The target is a MIP18 family-like domain-containing protein from Balneolaceae.

Target sequence: MDSTPIDRRTIVRQLRDVIDPELGVNIVDLGLVYNILIGDDKVVLEYTVTTPGCPMRRYLQQEIEKALESIEEIDNYEAKIVWEPEWNVDMIKDDVEFFAHPPPQQRV

Starting nanobody, numbered sequentially along the chain: QLQLVESGGGLVQAGGSMRLSCAASGTGDIVAIGWHRQAPGKQRELVAKIFKGRISYDDSVKGRFTISRDNTKNTVYLQMNSLKVEDTAVYYCAAVVFVPIGRAYWGQGTQVTVSS

Modelled complex:
Amino acid sequence: MDSTPIDRRTIVRQLRDVIDPELGVNIVDLGLVYNILIGDDKVVLEYTVTTPGCPMRRYLQQEIEKALESIEEIDNYEAKIVWEPEWNVDMIKDDVEFFAHPPPQQRV
Amino acid sequence: QLQLVESGGGLVQAGGSMRLSCAASGTGDIVAIGWHRQAPGKQRELVAKIFKGRISYDDSVKGRFTISRDNTKNTVYLQMNSLKVEDTAVYYCAAVVFVPIGRAYWGQGTQVTVSS
């Protein structure tokens, strides 16, 4: 390999630090990460949310950007929300352990 | 909003059996549901759960406890056999929904006391 490779597994590892605060589960295990496209000059992350009106949308965008920015090998990235395929609960990883403690609050 | 109500706890002799019930009411499709317990001075721990039709148990209860779900009711059960003093705890029902927002809900708990 003639260039400093960006390992997809490194990106996935960092994305596992992006946690849904209501469930305590990372976005990779929730099935919210659809594609990681590693080009010569740019990494494109395609991700989604559980519904278009999800109040977590801005929070997730910000946390995803932080995770990508923490990777020294990434000079340029785009994190964009996509809607196809529509997310569903079967996309959640089978061995997910939902958090063991009561949530700090309940929202409508 | 989802509400969970546990029942069935109480006092039982070691070696005995007890059945806990968790009735769910309100709105939302339950994705995962199960039982946790908290013994005095310990952290709350998973006992058993149903997720995507799959059942899992903590190693300490395998072969003794059985979780089941009534398909015609929104109710989950925990059958506890061969009870040990170490099973003494407050048992909590917990459920996860994803519509409209991903959220976990907890019951208020039911006390199980196993005496020797």
């Amino acid at each position: 390999m003639d260039s400093t490779p960006i390992d997809r597994r490194t990106i996935v590892r960092q994305l596992r630090d992006v946690i849904d605060p209501e469930l305590g589960v990372n976005i990779v295990d929730l099935g919210l990460v659809y594609n990681i496209l590693i080009g010569d000059d740019k990494v494109v992350l395609e991700y989604t949310v559980t519904t278009p009106g999800c109040p977590m949308r801005r929070y997730l965008q910000q946390e995803i950007e932080k995770a990508l920015e923490s990777i020294e090998e990434i000079d340029n990235y785009e994190a964009k929300i996509v809607w196809e395929p529509e997310w569903n609960v079967d996309m959640i990883k089978d061995d997910v352990e939902f958090f063991a403690h009561p949530p700090p609050q309940q929202r409508v | 909003q989802l509400q969970l109500v546990e029942s069935g706890g109480g006092l039982v002799q070691a070696g005995g059996s007890m059945r806990l019930s968790c009735a769910a009411s309100g709105t939302g499709d339950i994705v995962a549901i199960g039982w946790h317990r908290q013994a005095p001075g310990k952290q709350r721990e998973l006992v058993a759960k149903i997720f995507k039709g799959r059942i899992s148990y903590d190693d300490s209860v395998k072969g003794r406890f059985t979780i089941s779900r009534d398909n015609t009711k929104n109710t989950v059960y925990l059958q506890m056999n061969s009870l040990k003093v170490e099973d003494t705890a407050v048992y909590y029902c917990a459920a996860v929904v994803f519509v409209p927002i991903g959220r976990a809900y907890w019951g208020q708990g039911t006390q199980v006391t196993v005496s020797s």

All structures, and the effect of every edit, are computed predictions rather than measurements.

Problem: Pick the right word for the predicted binding of the I101G mutant: stronger or weaker?

Solution: Weaker. I101, in the binder's CDR3 loop, rests against target P55, a natural pairing of nonpolar groups. Glycine has no side chain to offer, and its position in the model is uncertain. Lost packing or a floppier loop could be responsible. The starting design remains the running best.

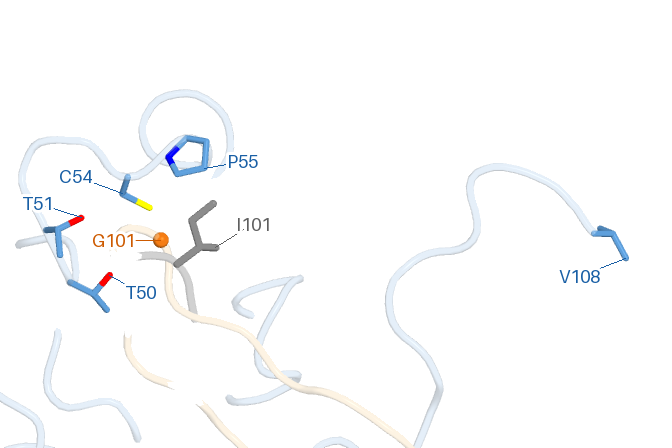
I101G, with the old side chain in gray, the new residue in orange, and target T50, T51, C54 and P55 in blue. Only one of the repeated predictions is pictured each time, with dashes for its possible hydrogen bonds; the text counts only contacts that most of the models share.

Problem: A32W would impair recognition of the target. True?

Solution: Not true; recognition is predicted to improve. In CDR1, A32 reaches only target F98, whereas tryptophan spans target F98 and F99. Covering these aromatic rings probably outweighs the loss of a hydrogen bond from binder K49 to the backbone of target V96. A32W joins the running best.

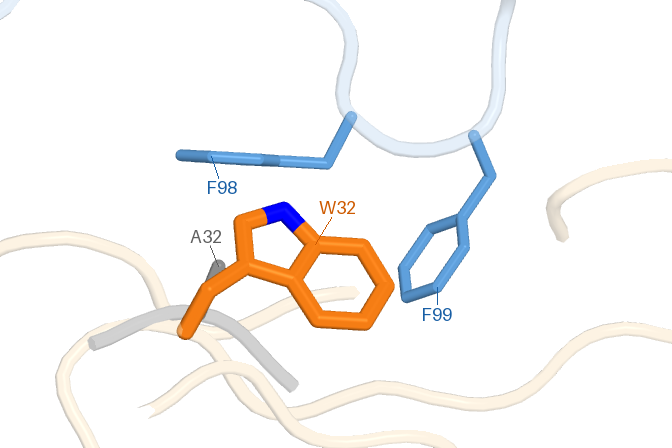
A32W beside target F98 and F99.

Problem: Determine whether predicted binding rises after V96W.

Solution: No, it falls sharply. Binder V96, in CDR3, already sits against target F98 and F99, and the tryptophan replacing it cannot be placed reliably. The likely reading is that this spot has room for a compact hydrophobic group but not for a bulky ring system. The valine stays.

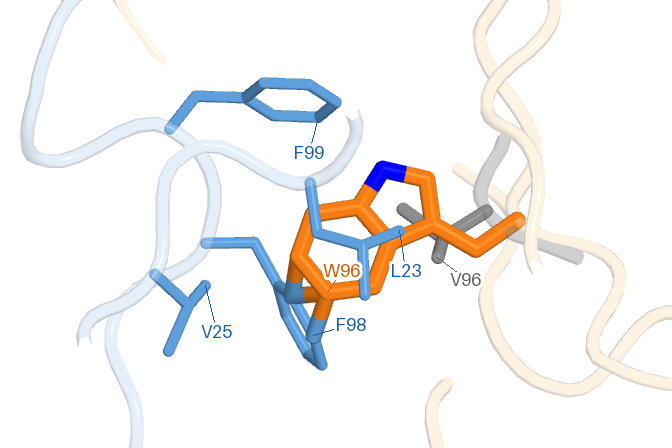
V96W with target L23, V25, F98 and F99.

Problem: Which word fits the expected binding of the Y105F mutant: stronger or weaker?

Solution: Neither; it is about equal. This CDR3 position makes no lasting contact with the target as either tyrosine or phenylalanine, so the hydroxyl that is removed appears to have no job at the interface. The running best keeps Y105.

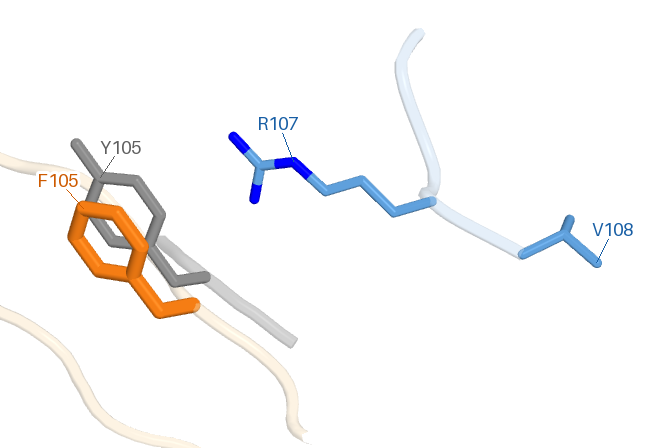
Y105F with target R107 and V108.

Problem: R103H would impair recognition of the target. Is that so?

Solution: It is not; modelled recognition stays steady. In the running best, CDR3 residue R103 only grazes target E22 and L23. Histidine lies against E22 and hydrogen bonds to it, and the backbone of binder A104 gains a bond to E22 as well. These additions bring no clear benefit, perhaps because they replace bonds the glutamate would otherwise make with water. R103 is retained.

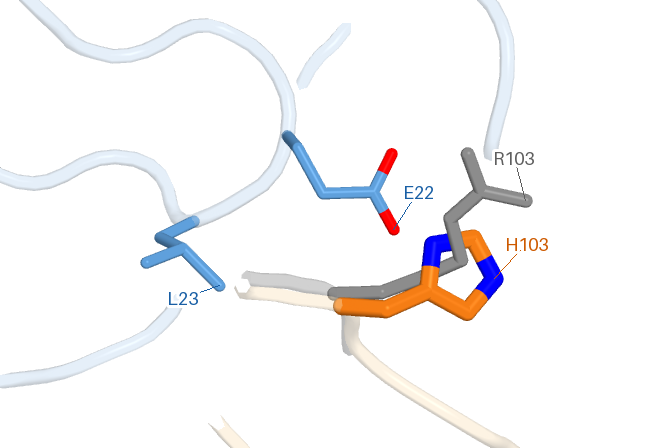
R103H next to target E22 and L23.

Problem: Work out whether computed binding rises after A104L.

Solution: Yes, it rises. Alanine at this CDR3 position touches only target F99, while leucine extends to target L23, F98 and F99. The longer side chain plausibly helps by filling the space between these residues, even though binder F51 loses its contact with target V96. The running best now carries A32W and A104L.

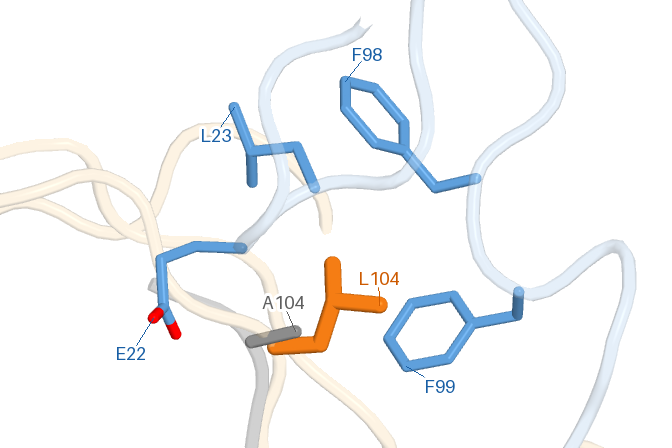
A104L among target E22, L23, F98 and F99.

Problem: Choose a word for the predicted binding of the G102L mutant: stronger or weaker?

Solution: Stronger. G102 in CDR3 hardly meets target E22 and L23, but leucine settles against target L23 and W87. The binder also shifts on the target: its F51 regains target V96, while its F98 lets go of target L23, I92 and F98. Burying leucine on a nonpolar surface is a reasonable source of the gain, though its effect cannot be separated from that of the shift. G102L is carried forward with A32W and A104L.

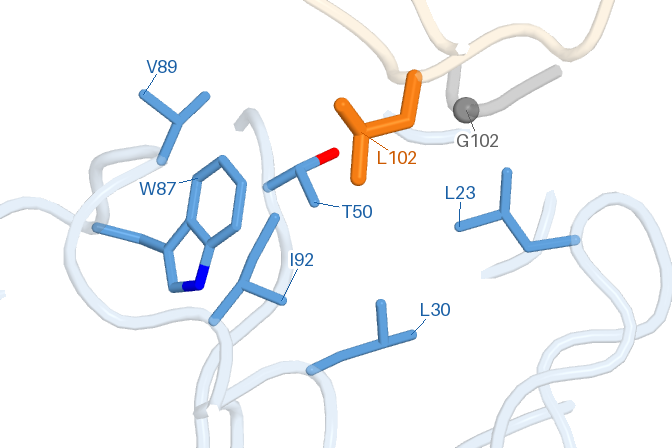
G102L with target L23, L30, T50, W87, V89 and I92.

Problem: Made in this updated running best, I101G would impair recognition of the target. True?

Solution: True, recognition is predicted to suffer. Here isoleucine and glycine alike only brush target T50 and T51, so the local contacts explain little. Elsewhere, binder V96 gains target L23, and binder L104 gains packing and a backbone hydrogen bond with target E22. In CDR2, however, K52 loses its packing and hydrogen bond with target D90, and R54 loses its salt bridge to target D94. The isoleucine may help by holding CDR3 in a shape that suits the rest of the interface, and it stays.

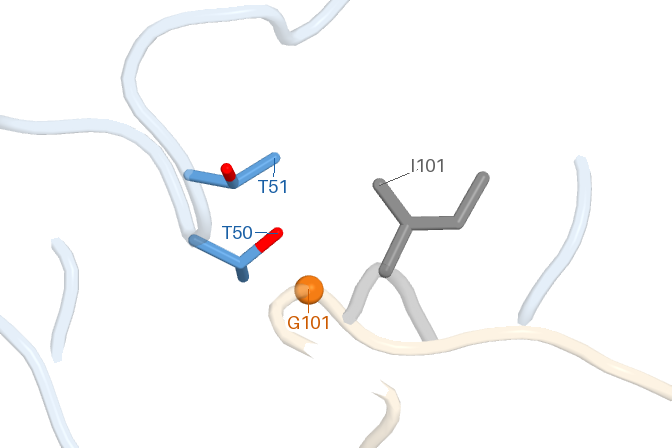
I101G near target T50 and T51.

Problem: Determine whether modelled binding rises after F98A in the binder.

Solution: No, it falls steeply. The ring of binder F98, in CDR3, lies against target W87 and V89, whereas alanine keeps no stable contact. Binder V96 also loses target F99, and binder L104 loses target L23. The ring seems to be a hydrophobic anchor that helps seat its neighbors. The edit is dropped.

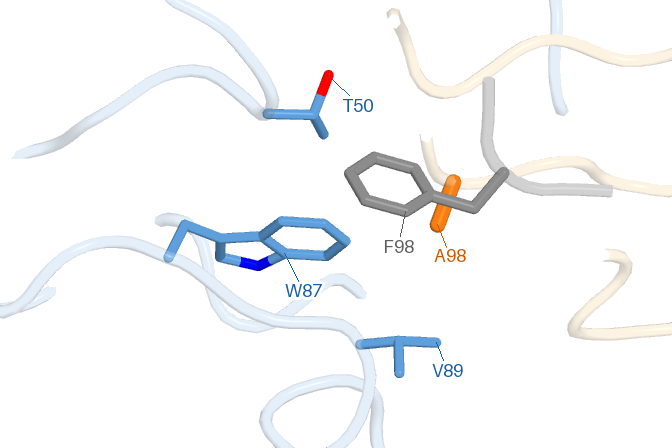
Binder F98A with target T50, W87 and V89.

Problem: Pick the word for predicted binding when the binder takes F98G instead: stronger or weaker?

Solution: Much weaker. Of the ring's packing on target W87 and V89, glycine keeps only a faint touch on V89. Binder W32, H36 and A94 all lose contact with target F99, and a restored hydrogen bond from binder K49 to the backbone of target V96 does not compensate. As with alanine, removing the ring appears to loosen packing well beyond its own site. The running best keeps F98.

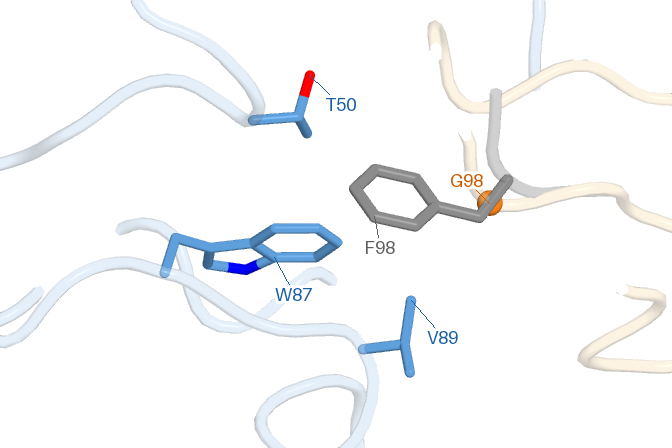
Binder F98G with target T50, W87 and V89.

Problem: P100Y would impair recognition of the target. Does that claim hold?

Solution: It holds, and the predicted damage is large. P100 in CDR3 makes only glancing contact with target T50 and T51. The tyrosine forms a hydrogen bond to T50 through its backbone, and binder R54 gains packing on target D94, but binder V96 parts from target F99 and binder L104 from target L23. Proline restricts the backbone, so replacing it may disturb the loop shape that supports this hydrophobic packing. The edit is not kept.

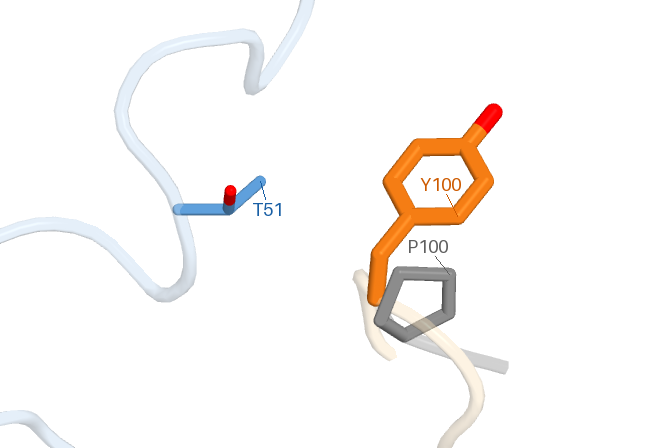
P100Y beside target T51.

Problem: Decide whether expected binding rises after R103K.

Solution: No, it stays flat. In the current running best, R103 forms a salt bridge with target E22. Lysine keeps the positive charge but loses the bridge, and merely skims target L23. Together with the histidine mutant, this suggests that pairing position 103 with E22 contributes little overall. The running best is unchanged.

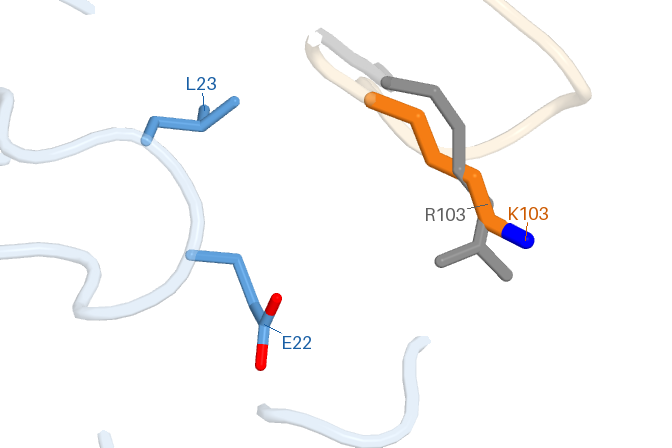
R103K next to target E22 and L23.

Problem: Which describes the computed binding of the K52R mutant: stronger or weaker?

Solution: Far weaker. K52 in CDR2 hydrogen bonds to the backbone of target D90 and I92, leans on D90, and forms a salt bridge with target D94. Arginine preserves the links to I92 and D94, but gives up D90 and bonds to the backbone of target V89 instead. So modest a change in contacts does not fully explain so large a drop. Possibly lysine's compact ammonium group fits this cluster of oxygens better than arginine's broad, flat guanidinium. K52 stays.

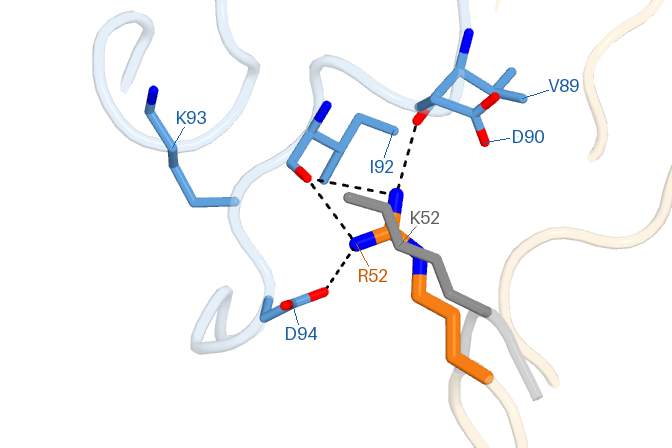
K52R with target V89, D90, I92, K93 and D94.

Problem: F98Y in the binder would impair recognition of the target. True?

Solution: Not true; predicted recognition holds steady. Tyrosine retains the packing on target W87 and V89 and adds a hydrogen bond to the backbone of target T50. Binder I101 gains contact with target P55, while binder R103 loses its salt bridge to target E22. Set beside the alanine and glycine mutants, this points to the ring as the important part, with the hydroxyl simply tolerated. The running best keeps phenylalanine.

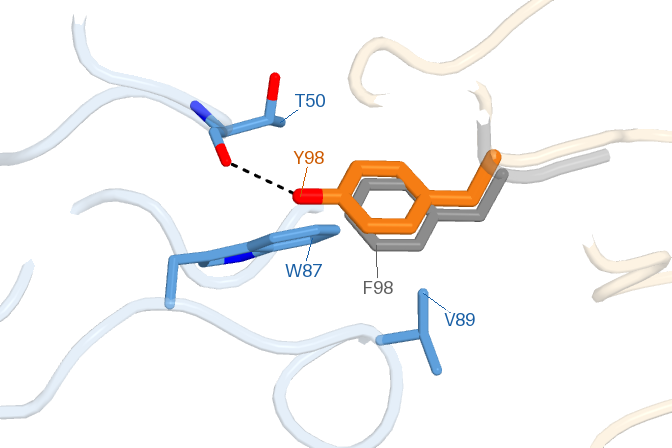
Binder F98Y with target T50, W87 and V89.

Problem: Determine whether predicted binding rises after P100G.

Solution: No, it falls. Proline and glycine both make only marginal contact with target T50 and T51, so the contacts offer no explanation. Since a large replacement and a tiny one both do worse, proline's value probably lies in stiffening CDR3. P100 remains.

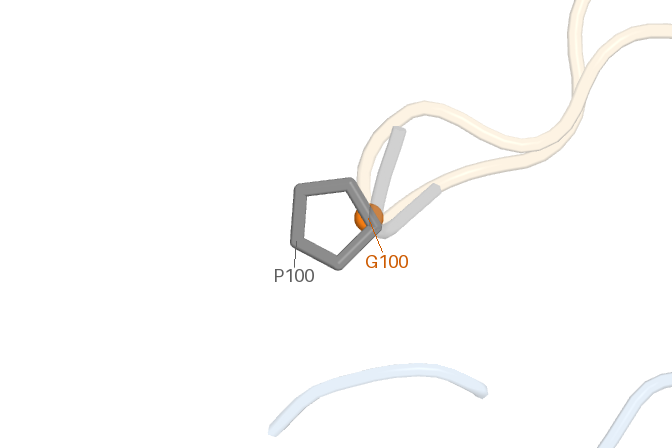
P100G, with no target residue close enough to be drawn.

Problem: Pick the right word for the modelled binding of the L104Q mutant: stronger or weaker?

Solution: Stronger. Leucine at this CDR3 position now rests on target L23 and F99, and glutamine does the same, so these contacts do not account for the gain. Both reach farther than the original alanine. Glutamine may keep that reach while offering a polar tip better suited to partly exposed surroundings. L104Q enters the running best.

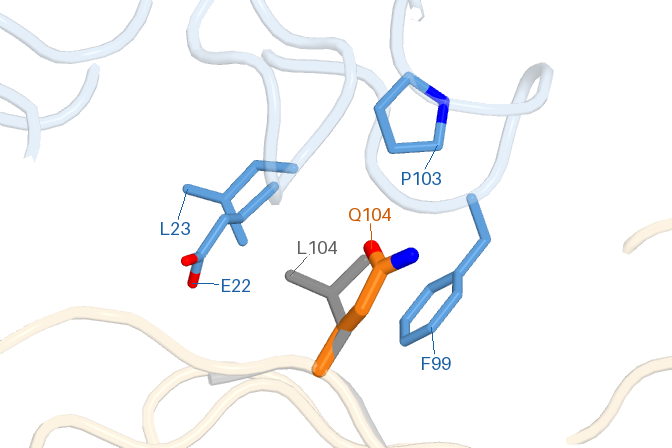
L104Q with target E22, L23, F99 and P103.

The best design overall differs from the start by A32W, G102L and A104Q, the last reached by way of leucine. It is predicted to bind far better than the starting nanobody, although confidence in its modelled interface is only moderate.

Final sequence: QLQLVESGGGLVQAGGSMRLSCAASGTGDIVWIGWHRQAPGKQRELVAKIFKGRISYDDSVKGRFTISRDNTKNTVYLQMNSLKVEDTAVYYCAAVVFVPILRQYWGQGTQVTVSS

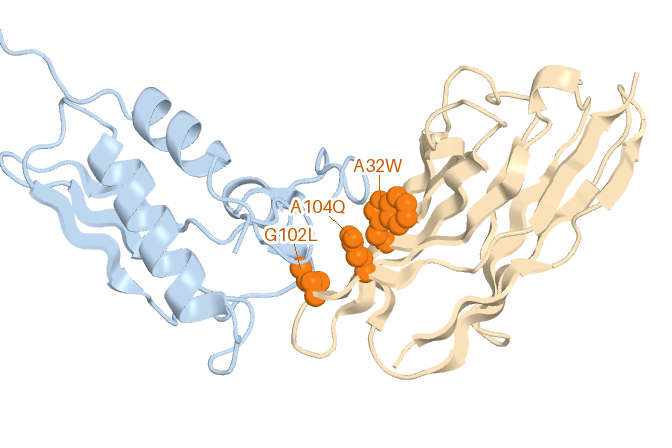
The whole final complex, with the target in pale blue, the binder in pale orange, and the side chains that differ from the start as orange spheres.

What, then, does this target want from a binder? The predictions favor close coverage of its nonpolar residues. Target F98 and F99 are best served by a large aromatic at binder position 32 and a compact valine at 96, with binder F51, H36, A94 and W106 completing the surface around them. Target W87 and V89 call for an aromatic ring at binder position 98, either phenylalanine or tyrosine. Leucine at binder position 102 spans target L23 and W87, and position 104 does best with a side chain long enough to reach target L23 and F99, glutamine ahead of leucine.

On the polar side, the predictions favor lysine at binder position 52, where it meets the backbone of target D90 and I92 and joins binder R54 in pairing with target D94. They also favor keeping binder P100 and I101, probably for the shape they give CDR3. Binder positions 103 and 105 tolerate the replacements tried. The binder edits to avoid are tryptophan at 96, loss of the ring at 98, tyrosine or glycine at 100, glycine at 101, and arginine at 52, where matching the charge is not enough.